The target was a DUF2853 domain-containing protein from a Verrucomicrobiales bacterium, and the sequence used may be a single domain of it.

Target sequence: MSRLDDLMEQYISDLTEMGEPVDKKFLFAVVKACGPAIYRKDSSLVASSDPEELGRVKNNFLIGKLGLKDTEKVDAGLAEVAQKYSKPNKHRVVFYYLLARKFKKRAALMR

The binder was a nanobody (VHH) of 126 residues.

Starting design: EVQLQASGGGLVQAGGSLRLSCAASGRTDDILRVAWFRQAPGKEREFVTAILWFVDVPSYTDSVKGRFTISRDNAKNTVYLEMNSLKPEDTAVYYCATKAHVYDSSLGRYVFQYYWGQGTQVTVSS

Predicted starting complex, target first:
Amino acid sequence: MSRLDDLMEQYISDLTEMGEPVDKKFLFAVVKACGPAIYRKDSSLVASSDPEELGRVKNNFLIGKLGLKDTEKVDAGLAEVAQKYSKPNKHRVVFYYLLARKFKKRAALMR
Amino acid sequence: EVQLQASGGGLVQAGGSLRLSCAASGRTDDILRVAWFRQAPGKEREFVTAILWFVDVPSYTDSVKGRFTISRDNAKNTVYLEMNSLKPEDTAVYYCATKAHVYDSSLGRYVFQYYWGQGTQVTVSS
């Protein structure tokens, strides 16, 4: 099986463990949005306890890709997802999936 | 539960072409990927090709690269295997399979498990 097949299984397992809906079509849209970074050890994960990392997620993904404005609601939602996804190894794809669902930006990634 | 129906097998001369179909029904939103396996007489079932269900991302075993093409038709919930430049070594029963994430009550957790369709015979004569 391909490396992507293995990663998809890991993403689905994490979402299922958290009791989250598993929208495979949307999950794949998030995979495409993350690009080849998903295959690199350091860039495939999110250090959600690192304020600089969360700042980059906010500015590049939430604001830049999803078109959200820099608001207290965005900051609160980012913190909420960071707390919810409590595994030691946090896949960037899963983190982004949870954020995009929280802010109801599924359609923005499905183009 | 996902049900799979493989079809399109037959007898063809070496160098010929054949198109197999795998129709999926039931809980098709549960499908992650569809794969083709084959089993020649006296041999173990082996991977041939797969495609991710929601995107056109195929993979192939080395012996079929350049000769076989996997594709899907979203409207028909069907995966196709176009086999060209067939060789006698391609003679086998071909199976389509899906991998689904299902709850296993005996283990108390979700597991990934293959679901198999009925096979279709492909015979390539020299």

The site lay mostly on helices near the target's N terminus. It combined hydrophobic residues (Met1, Leu4, Met8, Ile12, Phe28) with acidic (Asp5, Glu9), basic (Lys24, Lys25) and hydroxyl-bearing ones (Ser2, Ser13, Thr16). Numbering is sequential along each chain, with no antibody scheme applied, and every swap was made in the binder. All structures and binding changes were computed by modelling each variant's interface, and none was measured.

## Variant 1

The swaps p.Asp29Glu and p.Leu32Glu altered CDR1 of the starting design, where Asp29 grazed the target's Lys24 and Leu32 lay against Met8 and Ile12. Predicted binding was weaker, and the starting design remained the running best. No reliable placement emerged. A carboxylate probably suited the hydrophobic surroundings of position 32 poorly, although the two swaps were not separated.

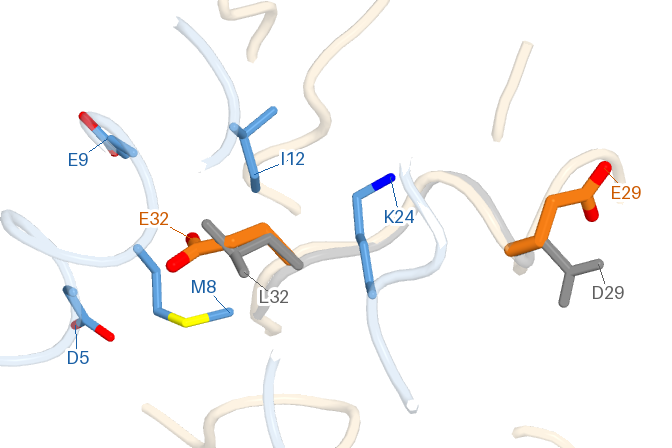
Swaps p.Leu32Glu and p.Asp29Glu laid onto the earlier pose near target Met8, Ile12 and Lys24, with old side chains gray, new ones orange and target residues blue. Here and below, any dashes link polar atoms that lie close in one sampled model; a bond that most other predictions lack is treated as absent in the text.

## Variant 2

In CDR3, p.Phe112Trp replaced a ring resting on the target's Glu9 and Ile12, and p.Tyr114Asn replaced one that only brushed Met1. Predicted binding became much stronger, making this the running best. Trp112 kept both contacts and added a hydrogen bond to Ser13, while Asn114 had no steady partner. Elsewhere, the binder's Asp29 backbone bonded to Lys24, Phe37 reached Met1 and Val57 reached Phe28, though some other contacts lapsed. An indole can donate a hydrogen bond where a phenyl ring cannot, which may explain part of the gain.

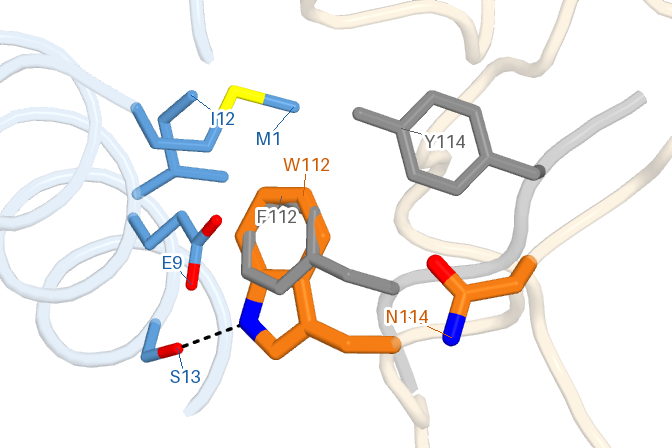
Swaps p.Phe112Trp and p.Tyr114Asn with target Met1, Glu9, Ile12 and Ser13.

## Variant 3

This variant paired p.His101Leu, at a CDR3 residue touching the target's Ile12 and Thr16, with p.Trp112Phe, at the indole bonded to Ser13. Predicted binding was much weaker, and neither swap was kept. The complex could not be modelled with confidence. Both swaps removed ring nitrogens, possibly leaving the loop too nonpolar for a surface bearing hydroxyls.

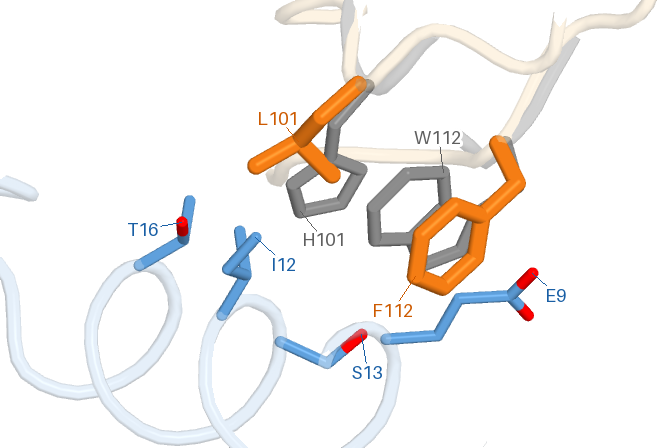
Swaps p.His101Leu and p.Trp112Phe laid onto the earlier pose, with target Ile12, Ser13 and Thr16.

## Variant 4

Before p.Leu32Met and p.Tyr110Asn, Leu32 contacted the target's Met8 and Glu9, and Tyr110 in CDR3 contacted Thr16. The pair gave weaker predicted binding and was dropped. Met32 touched Asp5 and Glu9, Asn110 still met Thr16, and the binder's Phe37 left Met1. Trading hydrophobic Met8 for an acidic neighbour may have been unfavorable for position 32.

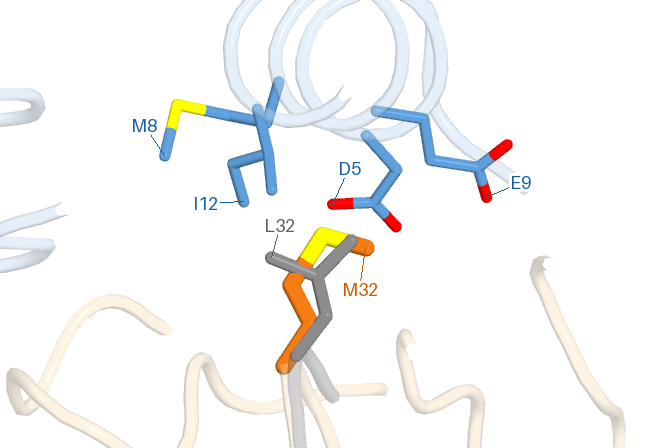
Swap p.Leu32Met with target Asp5, Met8, Glu9 and Ile12.

## Variant 5

The swap p.Phe54Asp changed a CDR2 ring lying on the target's Met8 and Lys24, and p.Trp112Lys changed the residue spanning Glu9, Ile12 and Ser13. Predicted binding fell sharply, leaving variant 2 the running best. The binder's position was uncertain. A flexible lysine would be a poor substitute for a flat ring over Ile12, but the contribution of Asp54 was unresolved.

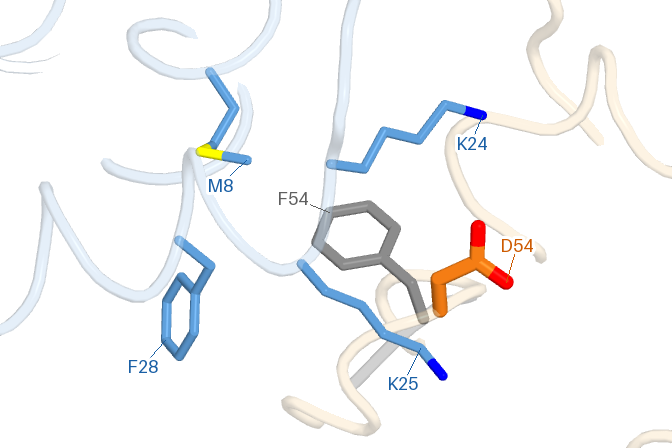
Swap p.Phe54Asp with target Met8, Lys24, Lys25 and Phe28.

## Variant 6

Here p.Val55Ile enlarged a CDR2 residue touching the target's Phe28, and p.Lys99Thr replaced a CDR3 residue forming a salt bridge with Glu9. Much weaker binding was predicted, and both were discarded. No dependable structure resulted. Threonine is short and uncharged, so loss of the salt bridge was the likelier cause.

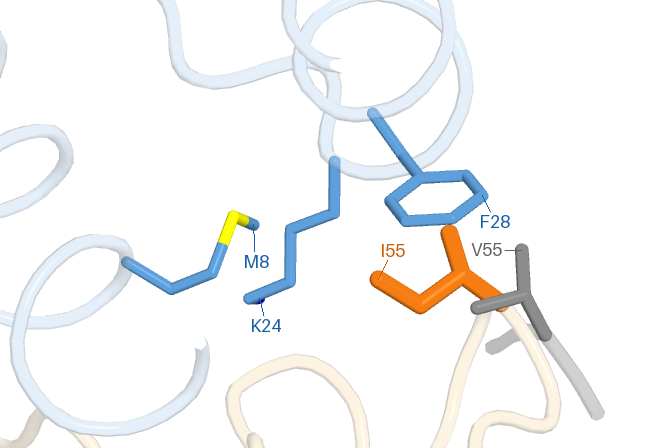
Swap p.Val55Ile laid onto the earlier pose, with target Met8, Lys24 and Phe28.

## Variant 7

The swaps p.Val55Trp and p.Tyr110Arg replaced residues touching the target's Phe28 and Thr16, respectively. Predicted binding was stronger, and this variant became the running best. Trp55 spread across Met8, Lys24 and Phe28 and hydrogen-bonded to the Lys24 backbone, while Arg110 stayed on Thr16. The binder's Leu52 gained Leu4 and Asp5, and Leu32 left Met8. The indole's broad face and hydrogen-bond donor plausibly suited this patch, although a contribution from Arg110 could not be excluded.

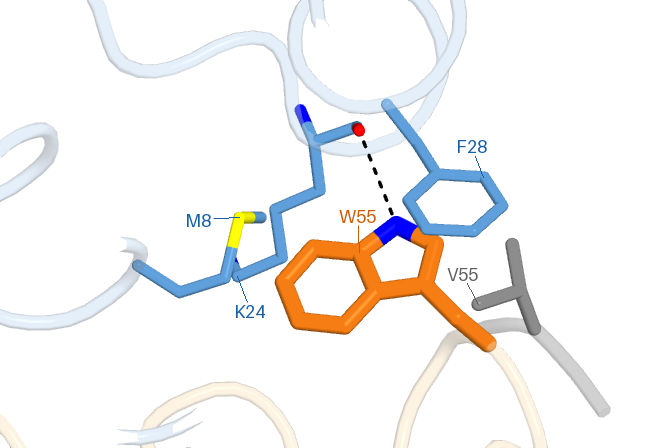
Swap p.Val55Trp with target Met8, Lys24 and Phe28.

## Variant 8

With p.Trp55Val and p.His101Asn, smaller residues replaced the indole on the target's Met8, Lys24 and Phe28 and the histidine on Ile12 and Thr16. Predicted binding weakened, so variant 7 stood. Val55 reached only Phe28, and Asn101 hardly met its partners. The binder's Phe54 picked up Met8, but Leu52 lost Leu4 and Asp5. Thinner packing in both loops probably contributed.

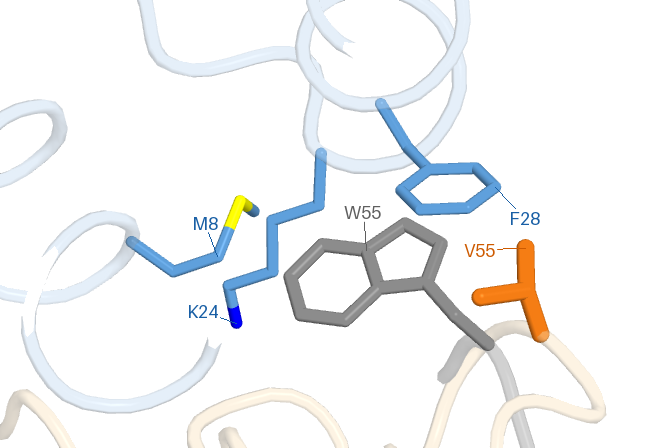
Swap p.Trp55Val with target Met8, Lys24 and Phe28.

## Variant 9

The swap p.Phe54Leu altered a contact with the target's Lys24, and p.Lys99Gly removed the side chain paired with Glu9. The result was much weaker predicted binding, and neither was retained. The model did not settle on a placement. As in variant 6, Lys99 was missing, which again suggested that its salt bridge mattered.

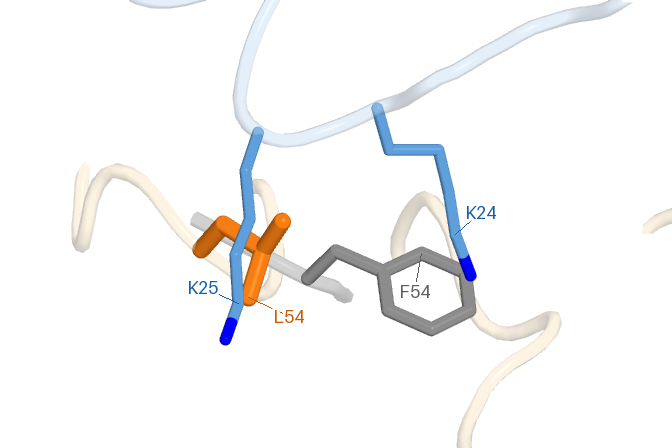
Swap p.Phe54Leu with target Lys24 and Lys25.

## Variant 10

In CDR3, p.Arg110Gln changed a residue on the target's Thr16, and p.Trp112His changed the one on Glu9, Ile12 and Ser13. Predicted binding was far weaker, and the running best was unchanged. The pose was too uncertain to assign contacts. Histidine can donate a hydrogen bond but offers less surface than tryptophan, so ring size may have mattered too.

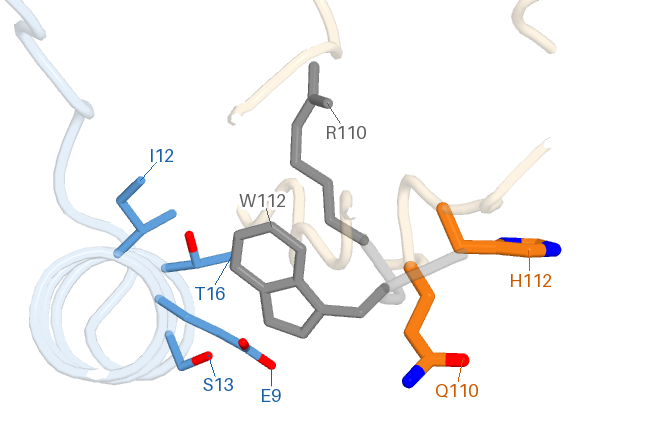
Swaps p.Trp112His and p.Arg110Gln laid onto the earlier pose, with target Glu9, Ile12, Ser13 and Thr16.

## Variant 11

Both p.Ala50Gly and p.Phe54Asp lay in CDR2, where Ala50 skimmed the target's Met1 and Asp5 and Phe54 rested on Lys24. Predicted binding was essentially unchanged, and variant 7 remained the running best. Gly50 had no steady contact, whereas Asp54 formed a salt bridge with Lys24. An aromatic ring therefore appeared dispensable at position 54, at least with Trp55 alongside.

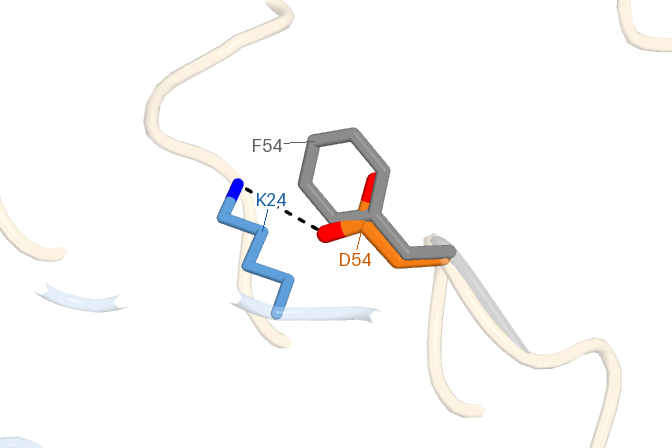
Swap p.Phe54Asp with target Lys24.

## Variant 12

The swap p.Leu52Phe enlarged the residue on the target's Leu4 and Asp5, while p.Trp55Leu shrank the one on Met8, Lys24 and Phe28. Predicted binding dropped steeply, and the pair was set aside. No trustworthy pose was obtained. Leucine could not supply the indole's hydrogen bond, and phenylalanine may have crowded position 52.

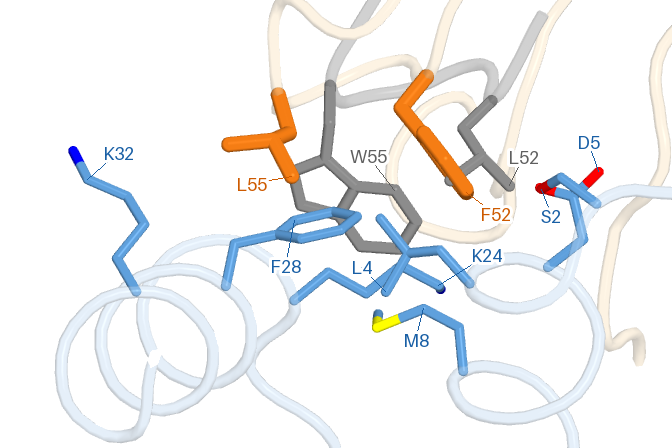
Swaps p.Leu52Phe and p.Trp55Leu with target Leu4, Asp5, Met8, Lys24 and Phe28.

## Variant 13

The combination of p.His101Leu and p.Trp112Phe recurred, now on variant 7, at residues covering the target's Glu9, Ile12, Ser13 and Thr16. Predicted binding was again much weaker, and neither swap was kept. This time a pose emerged, with the packing of both positions preserved and a few contacts added elsewhere. Phe112 touched Ser13 without hydrogen-bonding to it, a plausible cost, though the contacts did not fully explain so large a loss.

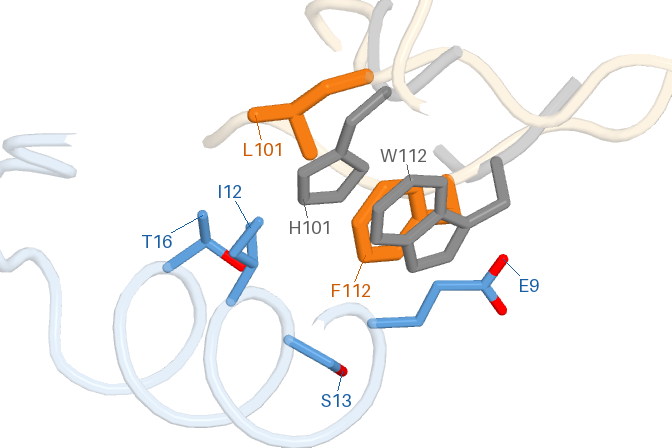
Swaps p.Trp112Phe and p.His101Leu with target Glu9, Ile12, Ser13 and Thr16.

## Variant 14

This variant combined p.Arg33Gly in CDR1 with p.His101Asn. Arg33 had touched the target's Met1 and formed a salt bridge with Asp5, and His101 had lain on Ile12 and Thr16. Binding was predicted to be much weaker, so variant 7 stood. The binder could not be placed reliably. Glycine offered Asp5 no side-chain partner and may have loosened the loop, though Asn101 could also have contributed.

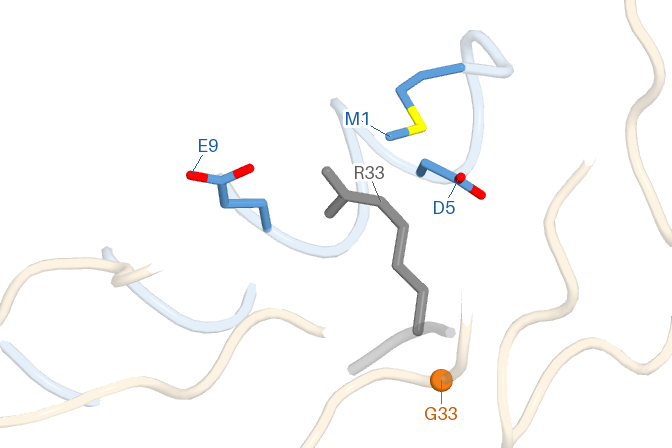
Swap p.Arg33Gly laid onto the earlier pose, with target Met1, Asp5 and Glu9.

## Variant 15

The swaps p.Leu32Trp and p.Ala50Val enlarged a residue on the target's Glu9 and another just reaching Met1 and Asp5. Predicted binding was far weaker, and both were dropped. Trp32 moved onto Met8 and Ile12, and Val50 pressed against Asp5. The binder's Phe47 lost Met1 and His101 lost Ile12, suggesting that the added bulk displaced existing contacts.

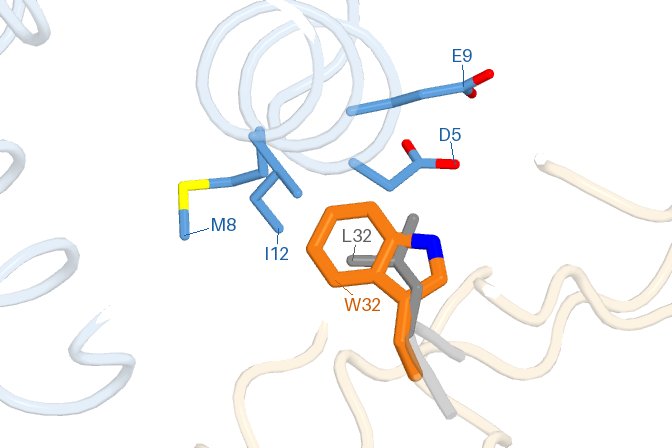
Swap p.Leu32Trp with target Asp5, Met8, Glu9 and Ile12.

## Variant 16

Two leucines were exchanged: p.Leu32Ile at the target's Glu9 and p.Leu52Phe at Leu4 and Asp5. A large weakening of predicted binding followed, and the running best held. Ile32 shifted to Ile12 and Lys24, and Phe52 added Met8. However, the binder's Phe47 left Met1 and Trp55 lost its bond to the Lys24 backbone. The new shapes may have nudged their neighbours out of position.

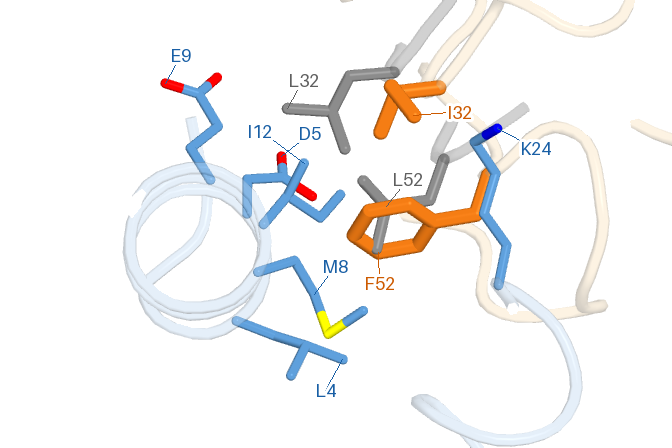
Swaps p.Leu52Phe and p.Leu32Ile with target Leu4, Asp5, Met8, Ile12 and Lys24.

## Variant 17

The adjacent swaps p.Phe54Asp and p.Trp55Val replaced two rings on the target's Lys24, the second of which also covered Met8 and Phe28. Predicted binding was weaker, and the variant was not kept. Asp54 formed its salt bridge, Val55 touched Lys25 and Phe28, and the binder's Ile31 backbone bonded to Lys24. Since variant 11 had tolerated Asp54, losing Trp55 was the probable cause.

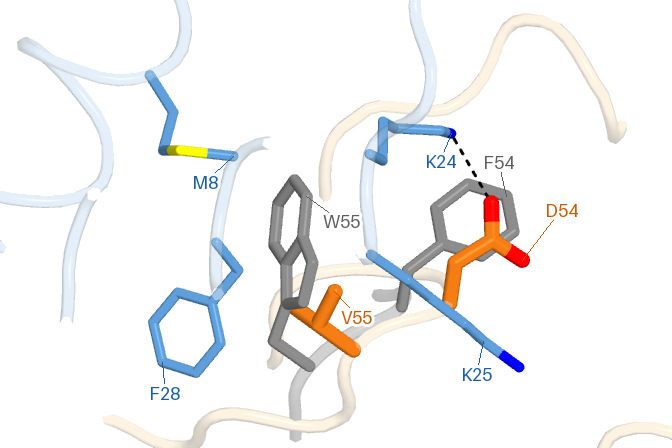
Swaps p.Trp55Val and p.Phe54Asp with target Met8, Lys24, Lys25 and Phe28.

## Variant 18

The swap p.Arg33Asn replaced the arginine that touched the target's Met1 and paired with Asp5, and p.Phe54Asp replaced the ring on Lys24. Stronger binding was predicted, giving a new running best. Asn33 hydrogen-bonded to Asp5, and Asp54 formed a salt bridge with Lys24. A short neutral amide evidently could serve Asp5. Asp54 had brought no net gain in variant 11, but that variant also carried Gly50, so neither swap could be credited alone.

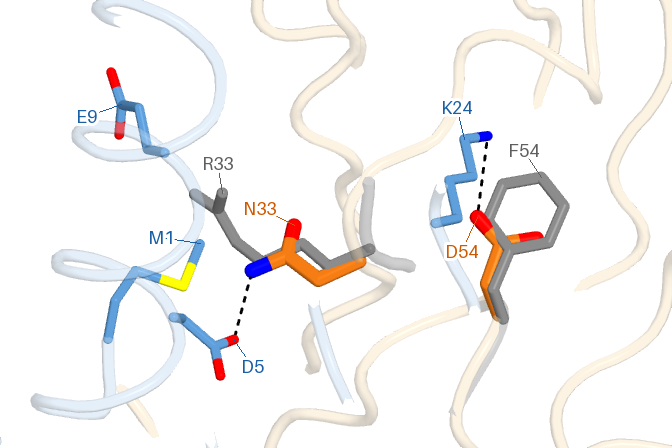
Swaps p.Arg33Asn and p.Phe54Asp with target Met1, Asp5, Glu9 and Lys24.

## Variant 19

In CDR2, p.Asp54Gly removed the charge paired with the target's Lys24, and p.Trp55Phe replaced the indole on Met8, Lys24 and Phe28. Predicted binding was much weaker, and variant 18 stood. Gly54 made no steady contact, while Phe55 touched Lys24, Lys25 and Phe28 without a hydrogen bond. The binder's Leu52 gained Met8 and Phe28, but extra packing apparently did not offset the loss of both polar links to Lys24.

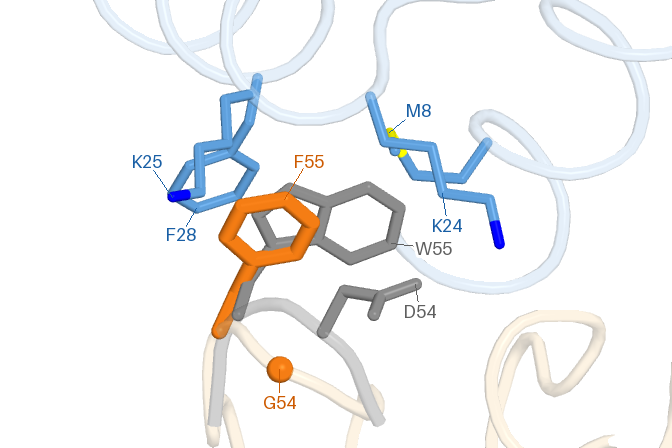
Swaps p.Trp55Phe and p.Asp54Gly with target Met8, Lys24, Lys25 and Phe28.

## Final design

Variant 18 was the overall best, with a confidently modelled interface and much stronger predicted binding than the starting design. It carried p.Arg33Asn, p.Phe54Asp, p.Val55Trp, p.Tyr110Arg, p.Phe112Trp and p.Tyr114Asn.

Final sequence: EVQLQASGGGLVQAGGSLRLSCAASGRTDDILNVAWFRQAPGKEREFVTAILWDWDVPSYTDSVKGRFTISRDNAKNTVYLEMNSLKPEDTAVYYCATKAHVYDSSLGRRVWQNYWGQGTQVTVSS

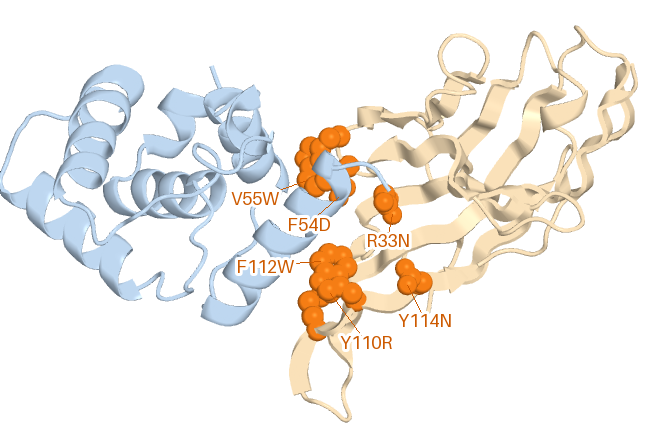
The whole final complex, with the target pale blue, the binder pale orange and side chains differing from the start as orange spheres.

The predictions favored two tryptophans that combined packing with a hydrogen bond. The binder's Trp55 covered the target's Met8, Lys24 and Phe28 and bonded to the Lys24 backbone, while Trp112 covered Glu9 and Ile12 and bonded to Ser13. Around them, the favored residues were Lys99 opposite the target's Glu9, the neutral donor Asn33 at Asp5, the acidic Asp54 at Lys24 and His101 against Thr16. Leucine was preferred at binder positions 32 and 52. The binder's Asp29 backbone, Phe47 and Val57 completed the interface at Lys24, Met1 and Phe28, respectively.

The predictions argued against shrinking either tryptophan, removing the charge at position 99, leaving Asp5 without a polar partner, or adding bulk at positions 32 and 52. Because every variant carried two swaps, these preferences remained inferences, best supported where several pairings agreed.